Reading a minibinder interface on VapC9

A leucine sits on a helix of the target, a hydrophobic side chain with lysines and an arginine for neighbors. Nearby, another helix presents a valine, a glutamate and a histidine before giving way to a loop glycine. This is our site on the VapC9 PIN-like domain-containing protein from the TACK group, and our binder is an 81-residue miniprotein.

Target sequence: MGETGLLVVLDTSILMLAVEHGIDLFGEISRLVPMLHKCVVLTSVYNELNNMSKSKSNKEKLLARAALKMVSKCEIVNFKENEGADDSILEFAKNNFRKVIVATNDAELRRKLRMLSIPVIYIRESNYLEMDGEVSW

Starting binder: MRRRRRRALDNVDRLFDLFVEAIFEDPELRKAFEDALADAGGSEDPEDAEDEALDAFFDNIDDGDFEDLFDRAFRRLRRQQ

Predicted starting complex, target first:
């Protein structure tokens, strides 16, 4: 990691749903996180999206390749690539406690993150992003 | 809930349709897709042939062309909302 600033870690679900619903993902993140931050995608999530971009479903291919285009605006961080995406995100967040916000619409991952007092950004009402928890560091 | 699901599916379907429309607006990409469709020909079900042609098109399109098509389709989708 570089200097100070918050890391907003994006998972597969938030990226795919943002494409699906036409949401300005990075504009909404900047609204919720007005302080210095950068968007991060772990290699486990990148690999999931890459696999989905090779799906036999052409609609899934389109959505996944569009999500990968959003990833090109993020920092890709190699972290525990051999673990599942949820586990790698949880460990990354623990290792960067008080510096990480996770953006996900996966309810089980959100529950686990909130048990660790990690703030979670998610899509509400299919229209906009909201934060569960606080950046109080 | 049922309206919210229909709207999400409509957006995905509309984005896909707009992407395909953008292909046909570019003569060279249109040619590439039509060639892929012909290679999928002899076909059973026309819908299956179209899916196979799109599959081949996605596999062969370069990243720059894909980004241009997607950007046009996505921009149009957002204007319709």
């Amino acid at each position: 990691m570089g200097e100070t600033g918050l890391l907003v870690v994006l998972d597969t679900s938030i990226l795919m749903l943002a494409v699906e619903h036409g949401i300005d993902l990075f504009g909404e993140i900047s609204r919720l996180v007005p302080m210095l931050h950068k968007c991060v995608v772990l290699t486990s999530v990148y690999n999931e999206l890459n696999n989905m971009s090779k799906s036999k479903s052409n609609k899934e291919k389109l959505l996944a390749r569009a999500a990968l285009k959003m990833v090109s605006k993020c920092e890709i961080v190699n972290f525990k690539e051999n673990e599942g995406a949820d586990d790698s995100i949880l460990e990354f967040a623990k290792n960067n406690f008080r510096k990480v916000i996770v953006a996900t619409n996966d309810a089980e991952l959100r529950r686990k993150l909130r048990m660790l007092s990690i703030p979670v950004i998610y899509i509400r009402e299919s229209n906009y992003l909201e934060m569960d928890g606080e950046v109080s560091w | 809930m049922r309206r919210r699901r229909r709207r999400a599916l409509d957006n995905v379907d509309r984005l896909f349709d707009l992407f395909v429309e953008a292909i046909f607006e570019d003569p060279e990409l249109r040619k590439a897709f039509e060639d892929a469709l012909a290679d999928a020909g002899g076909s059973e079900d026309p819908e299956d042939a179209e899916d196979e042609a799109l599959d081949a098109f996605f596999d062969n399109i370069d990243d720059g062309d894909f980004e241009d098509l997607f950007d046009r389709a996505f921009r149009r989708l957002r204007r319709q909302q």

All structures and outcomes here come from computational prediction, so real binding may behave differently.

The leucine is target L62, and the binder faces the site with helices 1, 3 and 4. Each mutant is made from the best design so far, the incumbent, and judged against it. Changes are always in the binder, and target residues are marked as such.

1. Problem: F58, in helix 3, lies against target N58 and K61 and makes a backbone hydrogen bond to target R65. D71, in helix 4, forms a salt bridge with target K69. What follows from F58→E and D71→F? Solution: The modelled interface deteriorates sharply, and the starting design stays. The mutant has no reliable placement. Losing an aromatic surface, a charge pair or both may be responsible.

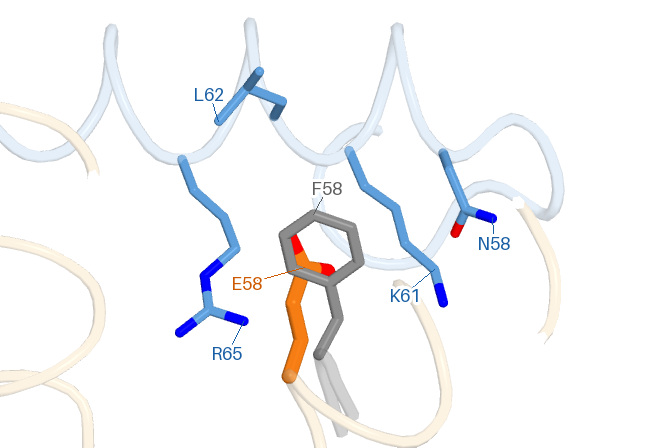
F58→E, with the mutant laid onto the earlier pose near target N58, K61, L62 and R65; close-ups show the old side chain in gray, the new in orange and target residues in blue. Throughout, dashed lines are the polar contacts of just the one model drawn; only those that persist from model to model count as bonds in the text.

2. Problem: F74, in helix 4, rests on target G22. How does F74→Q fare? Solution: It outperforms the start in silico and becomes the incumbent. Q74 still touches G22 and adds a hydrogen bond to the backbone of target V19. Binder F66 and F70 widen their contacts, while D59 and D71 lose salt bridges. Exposed backbone near a helix end probably suits an amide better than a ring that cannot donate a hydrogen bond.

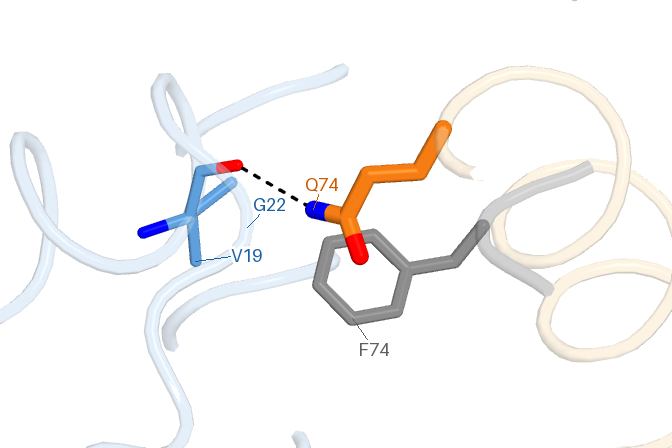
F74→Q beside target V19 and G22.

3. Problem: V12, in helix 1, touches target E20, K59 and L63, and the loop residue I61 bonds through its backbone to target R65. What do V12→A and I61→V do? Solution: The prediction hardly moves, and the incumbent stays. A12 no longer reaches L63, while binder N11 meets target H21. V61 keeps the backbone bond, which needs no particular side chain.

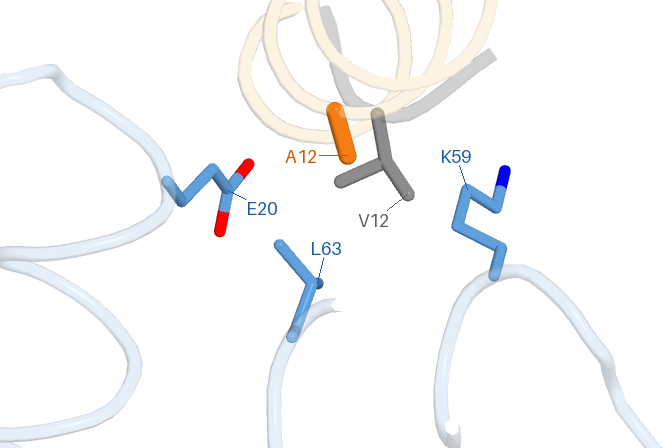
V12→A with target E20, K59 and L63.

4. Problem: D13, in helix 1, forms a salt bridge with target K59, and the loop residue D62 grazes target R65. What about D13→G with D62→E? Solution: The mutant runs level in silico and is set aside. G13 only brushes K59, E62 remains marginal, and binder N11 gains a hydrogen bond to target H21. The salt bridge appears dispensable, at least in this combination.

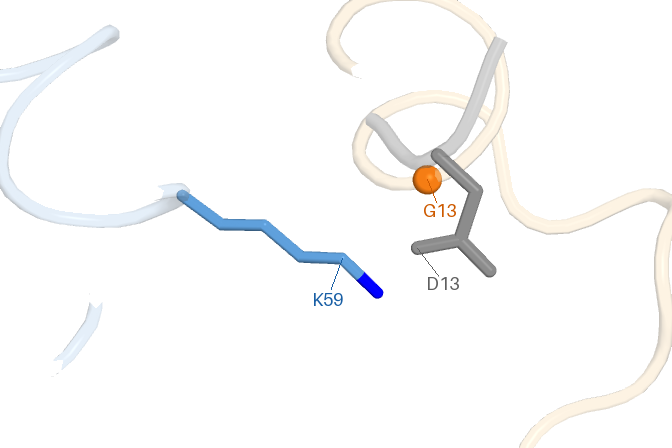
D13→G next to target K59.

5. Problem: F16, in helix 1, lies against target N58, K59 and L62, while R78, in helix 4, now only skims target G22. Where do F16→K and R78→M lead? Solution: They are predicted to diminish binding severely, leaving no trustworthy pose, and are dropped. A positive charge between a target leucine and lysine is a plausible culprit, though R78→M may contribute.

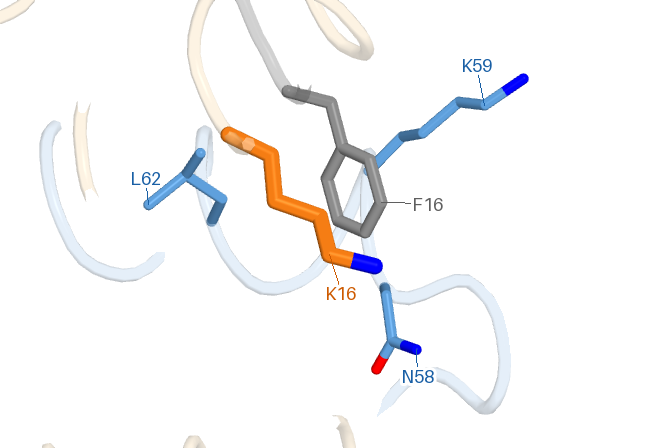
F16→K facing target N58, K59 and L62.

6. Problem: Take F16 again, against target N58, K59 and L62. What does F16→Y do alone? Solution: The modelled interface holds steady, and the incumbent stays. Y16 touches the same residues, and binder N11 draws closer to target E20 and H21. The ring seems to do the same job, with its hydroxyl finding no partner.

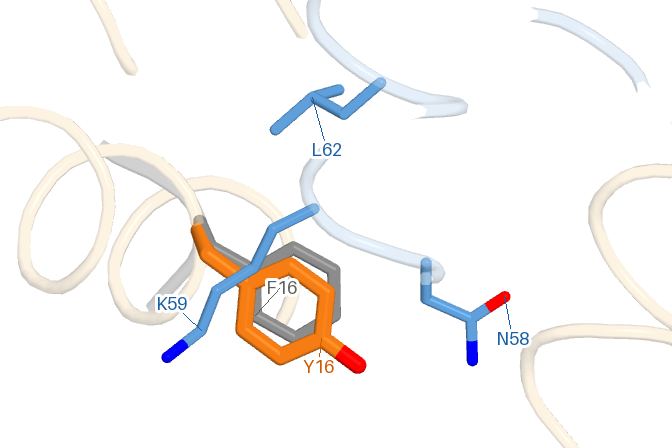
F16→Y among target N58, K59 and L62.

7. Problem: D13 pairs with target K59, and F66, in helix 4, covers target L62, R65 and A66. How do D13→P and F66→Y fare? Solution: The mutant underperforms badly in silico and is discarded. P13 scarcely meets K59. Y66 hydrogen-bonds to the backbone of L62 but leaves A66, and binder Q74 stops resting against target G22. Proline may distort helix 1, or the hydroxyl may shift helix 4.

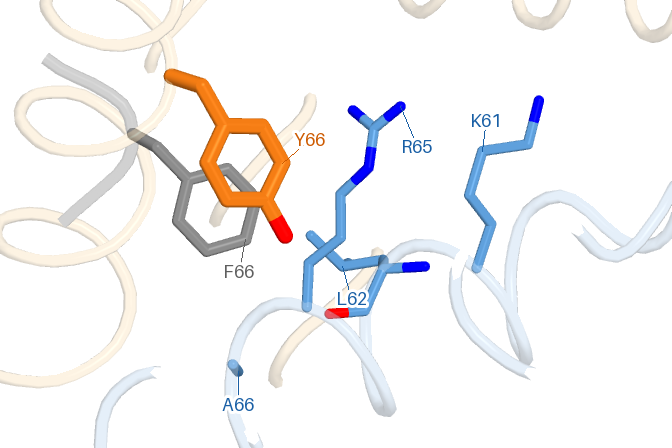
F66→Y with target K61, L62, R65 and A66.

8. Problem: F70, in helix 4, spans target V19, L62 and A66. What is the effect of F70→G? Solution: The modelled interface deteriorates drastically, with no dependable placement, so F70 stays. Its ring links hydrophobic residues from both target helices. Glycine presumably leaves that patch uncovered and may also loosen helix 4.

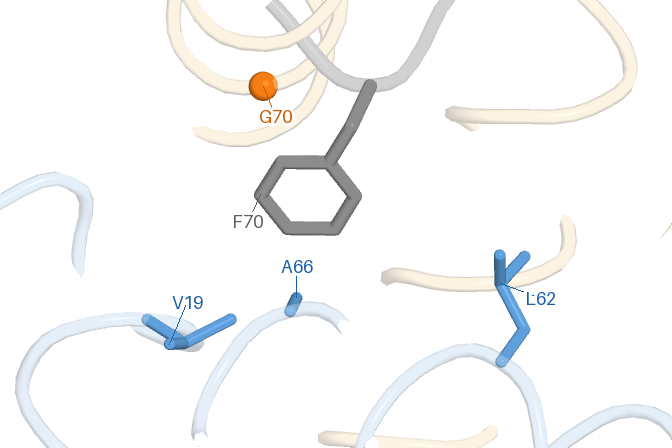
F70→G opposite target V19, L62 and A66.

9. Problem: In helix 4, E67 lightly touches target K69, and L77 lightly touches target E20. What comes of E67→K and L77→E? Solution: Binding is predicted to diminish greatly, and the mutant, which cannot be placed with confidence, is dropped. Each change sets a charge near one of the same sign, so repulsion is a reasonable inference, though we cannot apportion it.

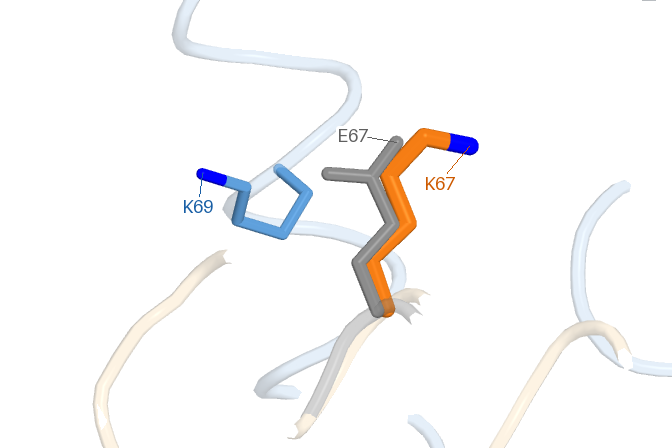
E67→K near target K69, with the mutant laid onto the earlier pose.

10. Problem: Return to D13 and its salt bridge with target K59. What does D13→W do? Solution: It underperforms by a wide margin in silico and is not kept. W13 lies against K59 without pairing with its charge. Since mutant 4 tolerates glycine here, the bulky ring is a likelier cause than the missing bridge alone.

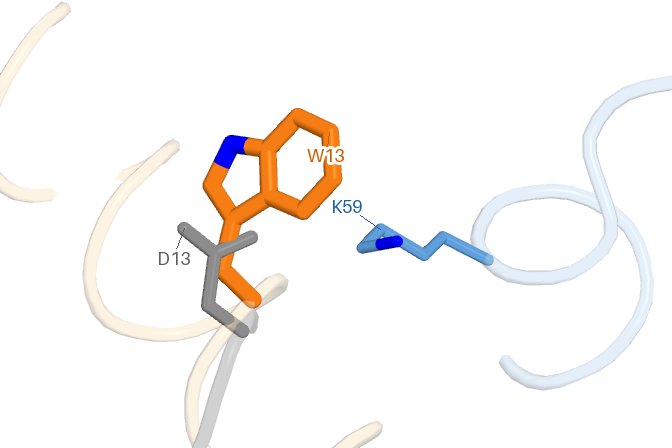
D13→W beside target K59.

11. Problem: F58 now contacts target N58, K61 and L62, with its backbone bonded to target R65. D63, in helix 4, forms salt bridges with target R65 and K69. What about F58→V and D63→W? Solution: The modelled interface deteriorates severely, no credible pose remains, and both changes are dropped. Valine offers less surface and favors helices poorly, while tryptophan removes an acid from a basic patch. Either could matter.

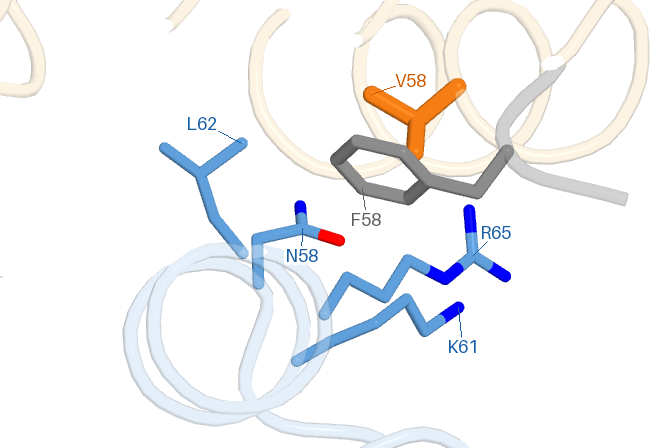
F58→V with target N58, K61, L62 and R65.

12. Problem: F19, in helix 1, rests against target L62. How does F19→L compare? Solution: It ties in silico, and the incumbent stays. L19 has no lasting target contact, and its neighbors adjust: binder F66 leaves L62, I61 loses its backbone bond, F16 trades target N58 for L63, and N11 engages target H21. These shifts may offset one another.

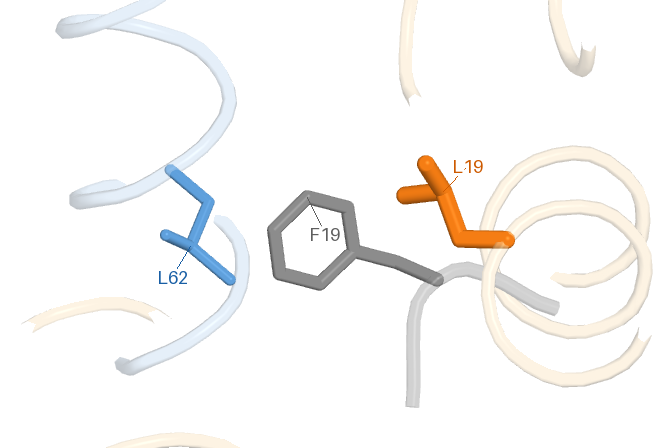
F19→L near target L62.

13. Problem: V12 touches target E20, K59 and L63, and E67 grazes target K69. What do V12→R and E67→Q bring? Solution: Predicted binding is essentially unchanged, so neither is kept. R12 forms a salt bridge with E20 while still touching K59 and L63, and Q67 stays peripheral. Binder N11 also engages target E20 and H21. The added contacts do not explain the flat result.

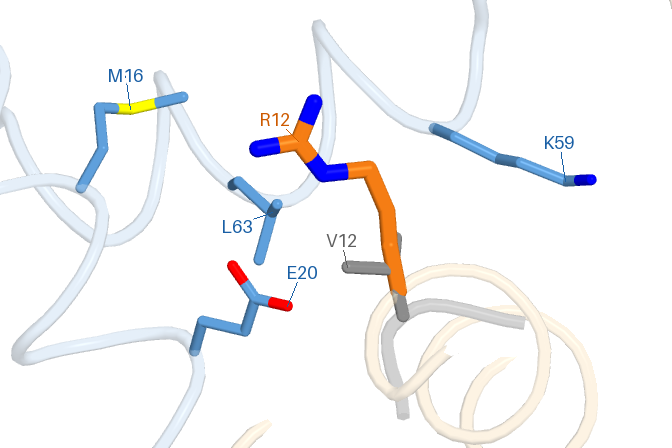
V12→R among target M16, E20, K59 and L63.

14. Problem: F58 leans on target N58, K61 and L62, and F70 on target V19, L62 and A66. What happens with F58→A and F70→Y? Solution: The mutant underperforms in silico and is set aside. A58 keeps only the backbone bond to target R65. Y70 hydrogen-bonds to the backbone of V19, but it leaves L62, as does binder F16. New hydrogen bonds, including ones from binder N11 and Q74, apparently fail to repay the lost cover on L62.

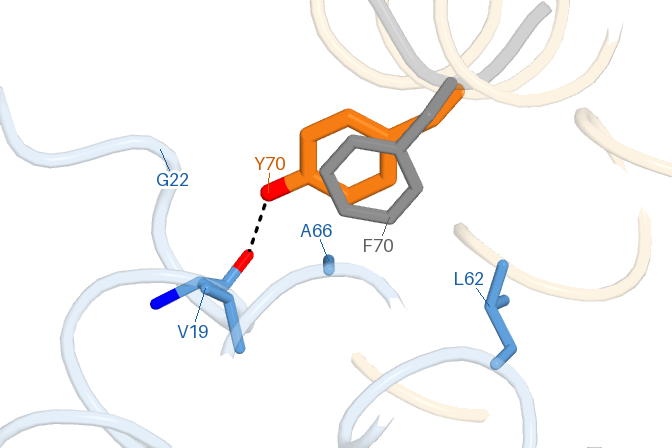
F70→Y with target V19, G22, L62 and A66.

15. Problem: N11, in helix 1, only brushes target E20 and H21, and R78 only brushes target G22. What follows from N11→R and R78→K? Solution: The pair is predicted to boost binding, and this mutant becomes the incumbent. R11 lies along E20 and H21 and hydrogen-bonds to the backbone of E20. K78 settles against G22 and bonds to its backbone. Long, positive donors probably suit the carbonyls exposed at this helix end, though neither change is tested alone.

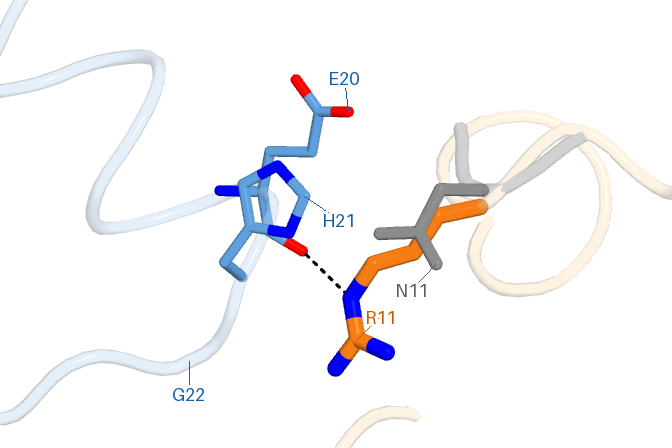
N11→R beside target E20, H21 and G22.

16. Problem: D13 forms a salt bridge with target K59, and D55, in helix 3, forms one with target K61. How do D13→L and D55→N fare? Solution: The modelled interface deteriorates, and the incumbent stands. L13 rests against K59, N55 hydrogen-bonds to K61, and binder D59 regains its bridge to K61. Removing both acids may cost too much attraction, or leucine may echo tryptophan's trouble at position 13.

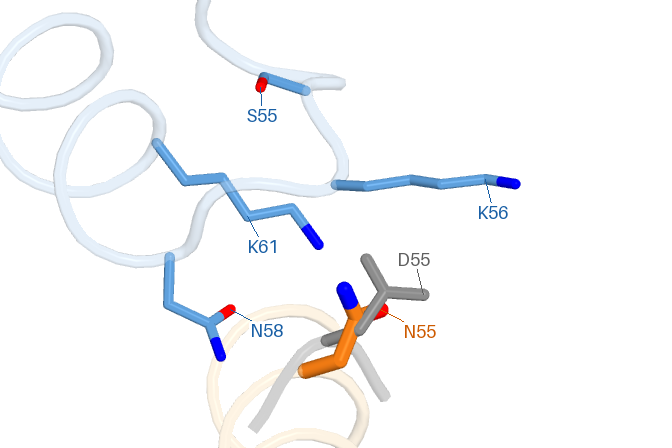
D55→N with target S55, K56, N58 and K61.

17. Problem: D59, in helix 3, just reaches target K61, and E67 now lies against target K69. What do D59→N and E67→V do? Solution: They make no appreciable difference in silico and are not kept. N59 has no persistent target contact, while V67 still touches K69. These outer acids seem able to go neutral at little cost.

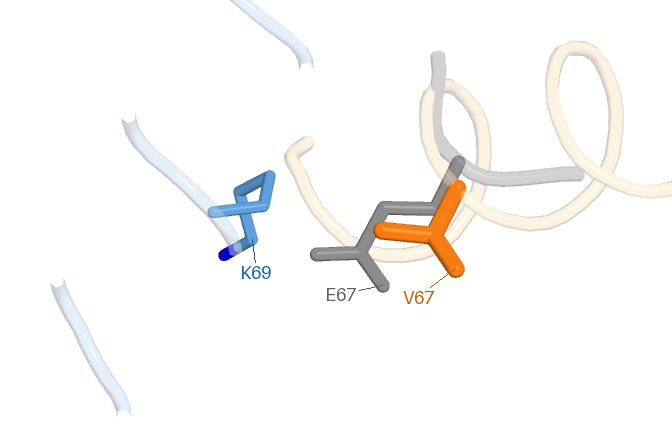
E67→V next to target K69.

18. Problem: D10, in a loop, sits close to the like-charged target E20, and F16 contacts target N58, K59 and L62. What comes of D10→S and F16→L? Solution: The modelled interface improves, giving a new incumbent. S10 makes no steady target contact. L16 touches only L62, and binder L15 joins it there. Relief of repulsion, a better fit around L62, or both could account for the gain.

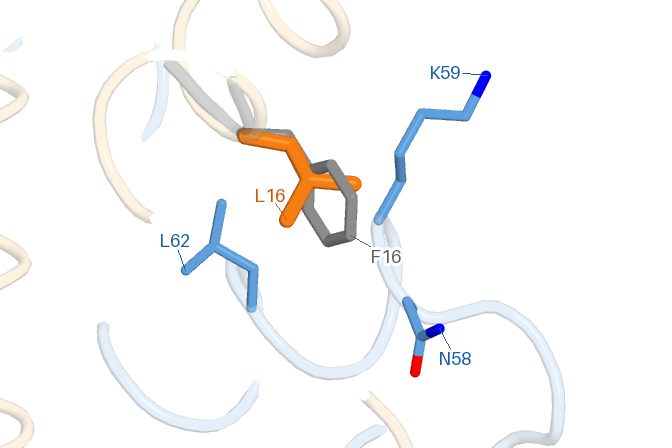
F16→L facing target N58, K59 and L62.

19. Problem: D55 pairs with target K61, and the backbone of I61 bonds to target R65. What about D55→S and I61→V? Solution: Predicted binding stays about the same, and the incumbent remains. S55 hydrogen-bonds to K61, including through a backbone link, and V61 preserves the bond to R65. A small polar residue appears able to stand in for this acid.

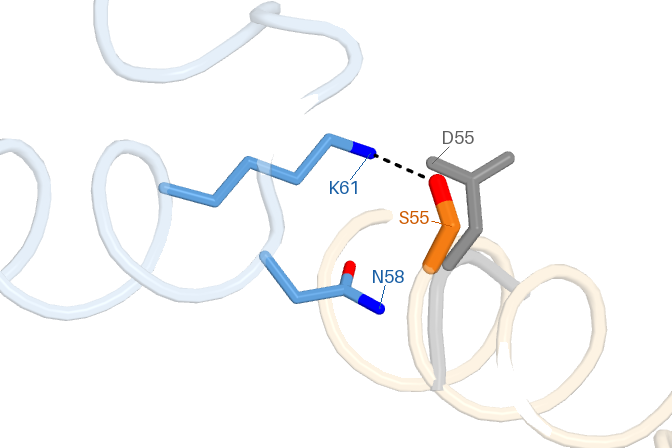
D55→S beside target N58 and K61.

The best design overall is mutant 18, carrying D10→S, N11→R, F16→L, F74→Q and R78→K. It far outperforms the start in silico, and its interface is predicted with confidence.

Final binder: MRRRRRRALSRVDRLLDLFVEAIFEDPELRKAFEDALADAGGSEDPEDAEDEALDAFFDNIDDGDFEDLFDRAQRRLKRQQ

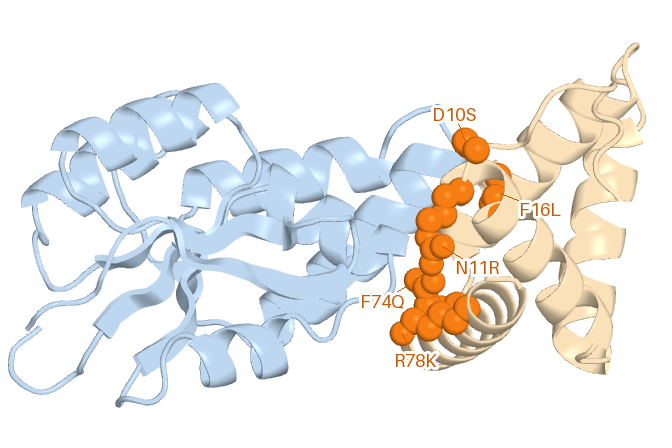
The whole final complex, with the target in pale blue, the binder in pale orange and side chains that differ from the start as orange spheres.

What does this target want? The predictions favor hydrophobic cover around target L62, supplied by binder L15, L16, F19, F58, F66 and F70. F70, which also reaches target V19 and A66, has the clearest individual support. Every mutant replacing F58 or F66 does worse, though each carries a second change. Positions 16 and 19 accept leucine.

Along target V19 to G22, the predictions favor side chains that donate hydrogen bonds to backbone: glutamine at binder position 74 and, as a pair, arginine at 11 and lysine at 78. Binder acids D13, D55 and D63 complement target K59, K61 and R65, although some salt bridges prove replaceable, and positions 12 and 61 are permissive.

The predictions argue against stripping the ring from position 70 or putting a bulky one at 13. Less certainly, they disfavor proline in helix 1, charges in the hydrophobic cluster, like charges facing target E20 or K69, and hydrogen bonds gained at the expense of hydrophobic contact.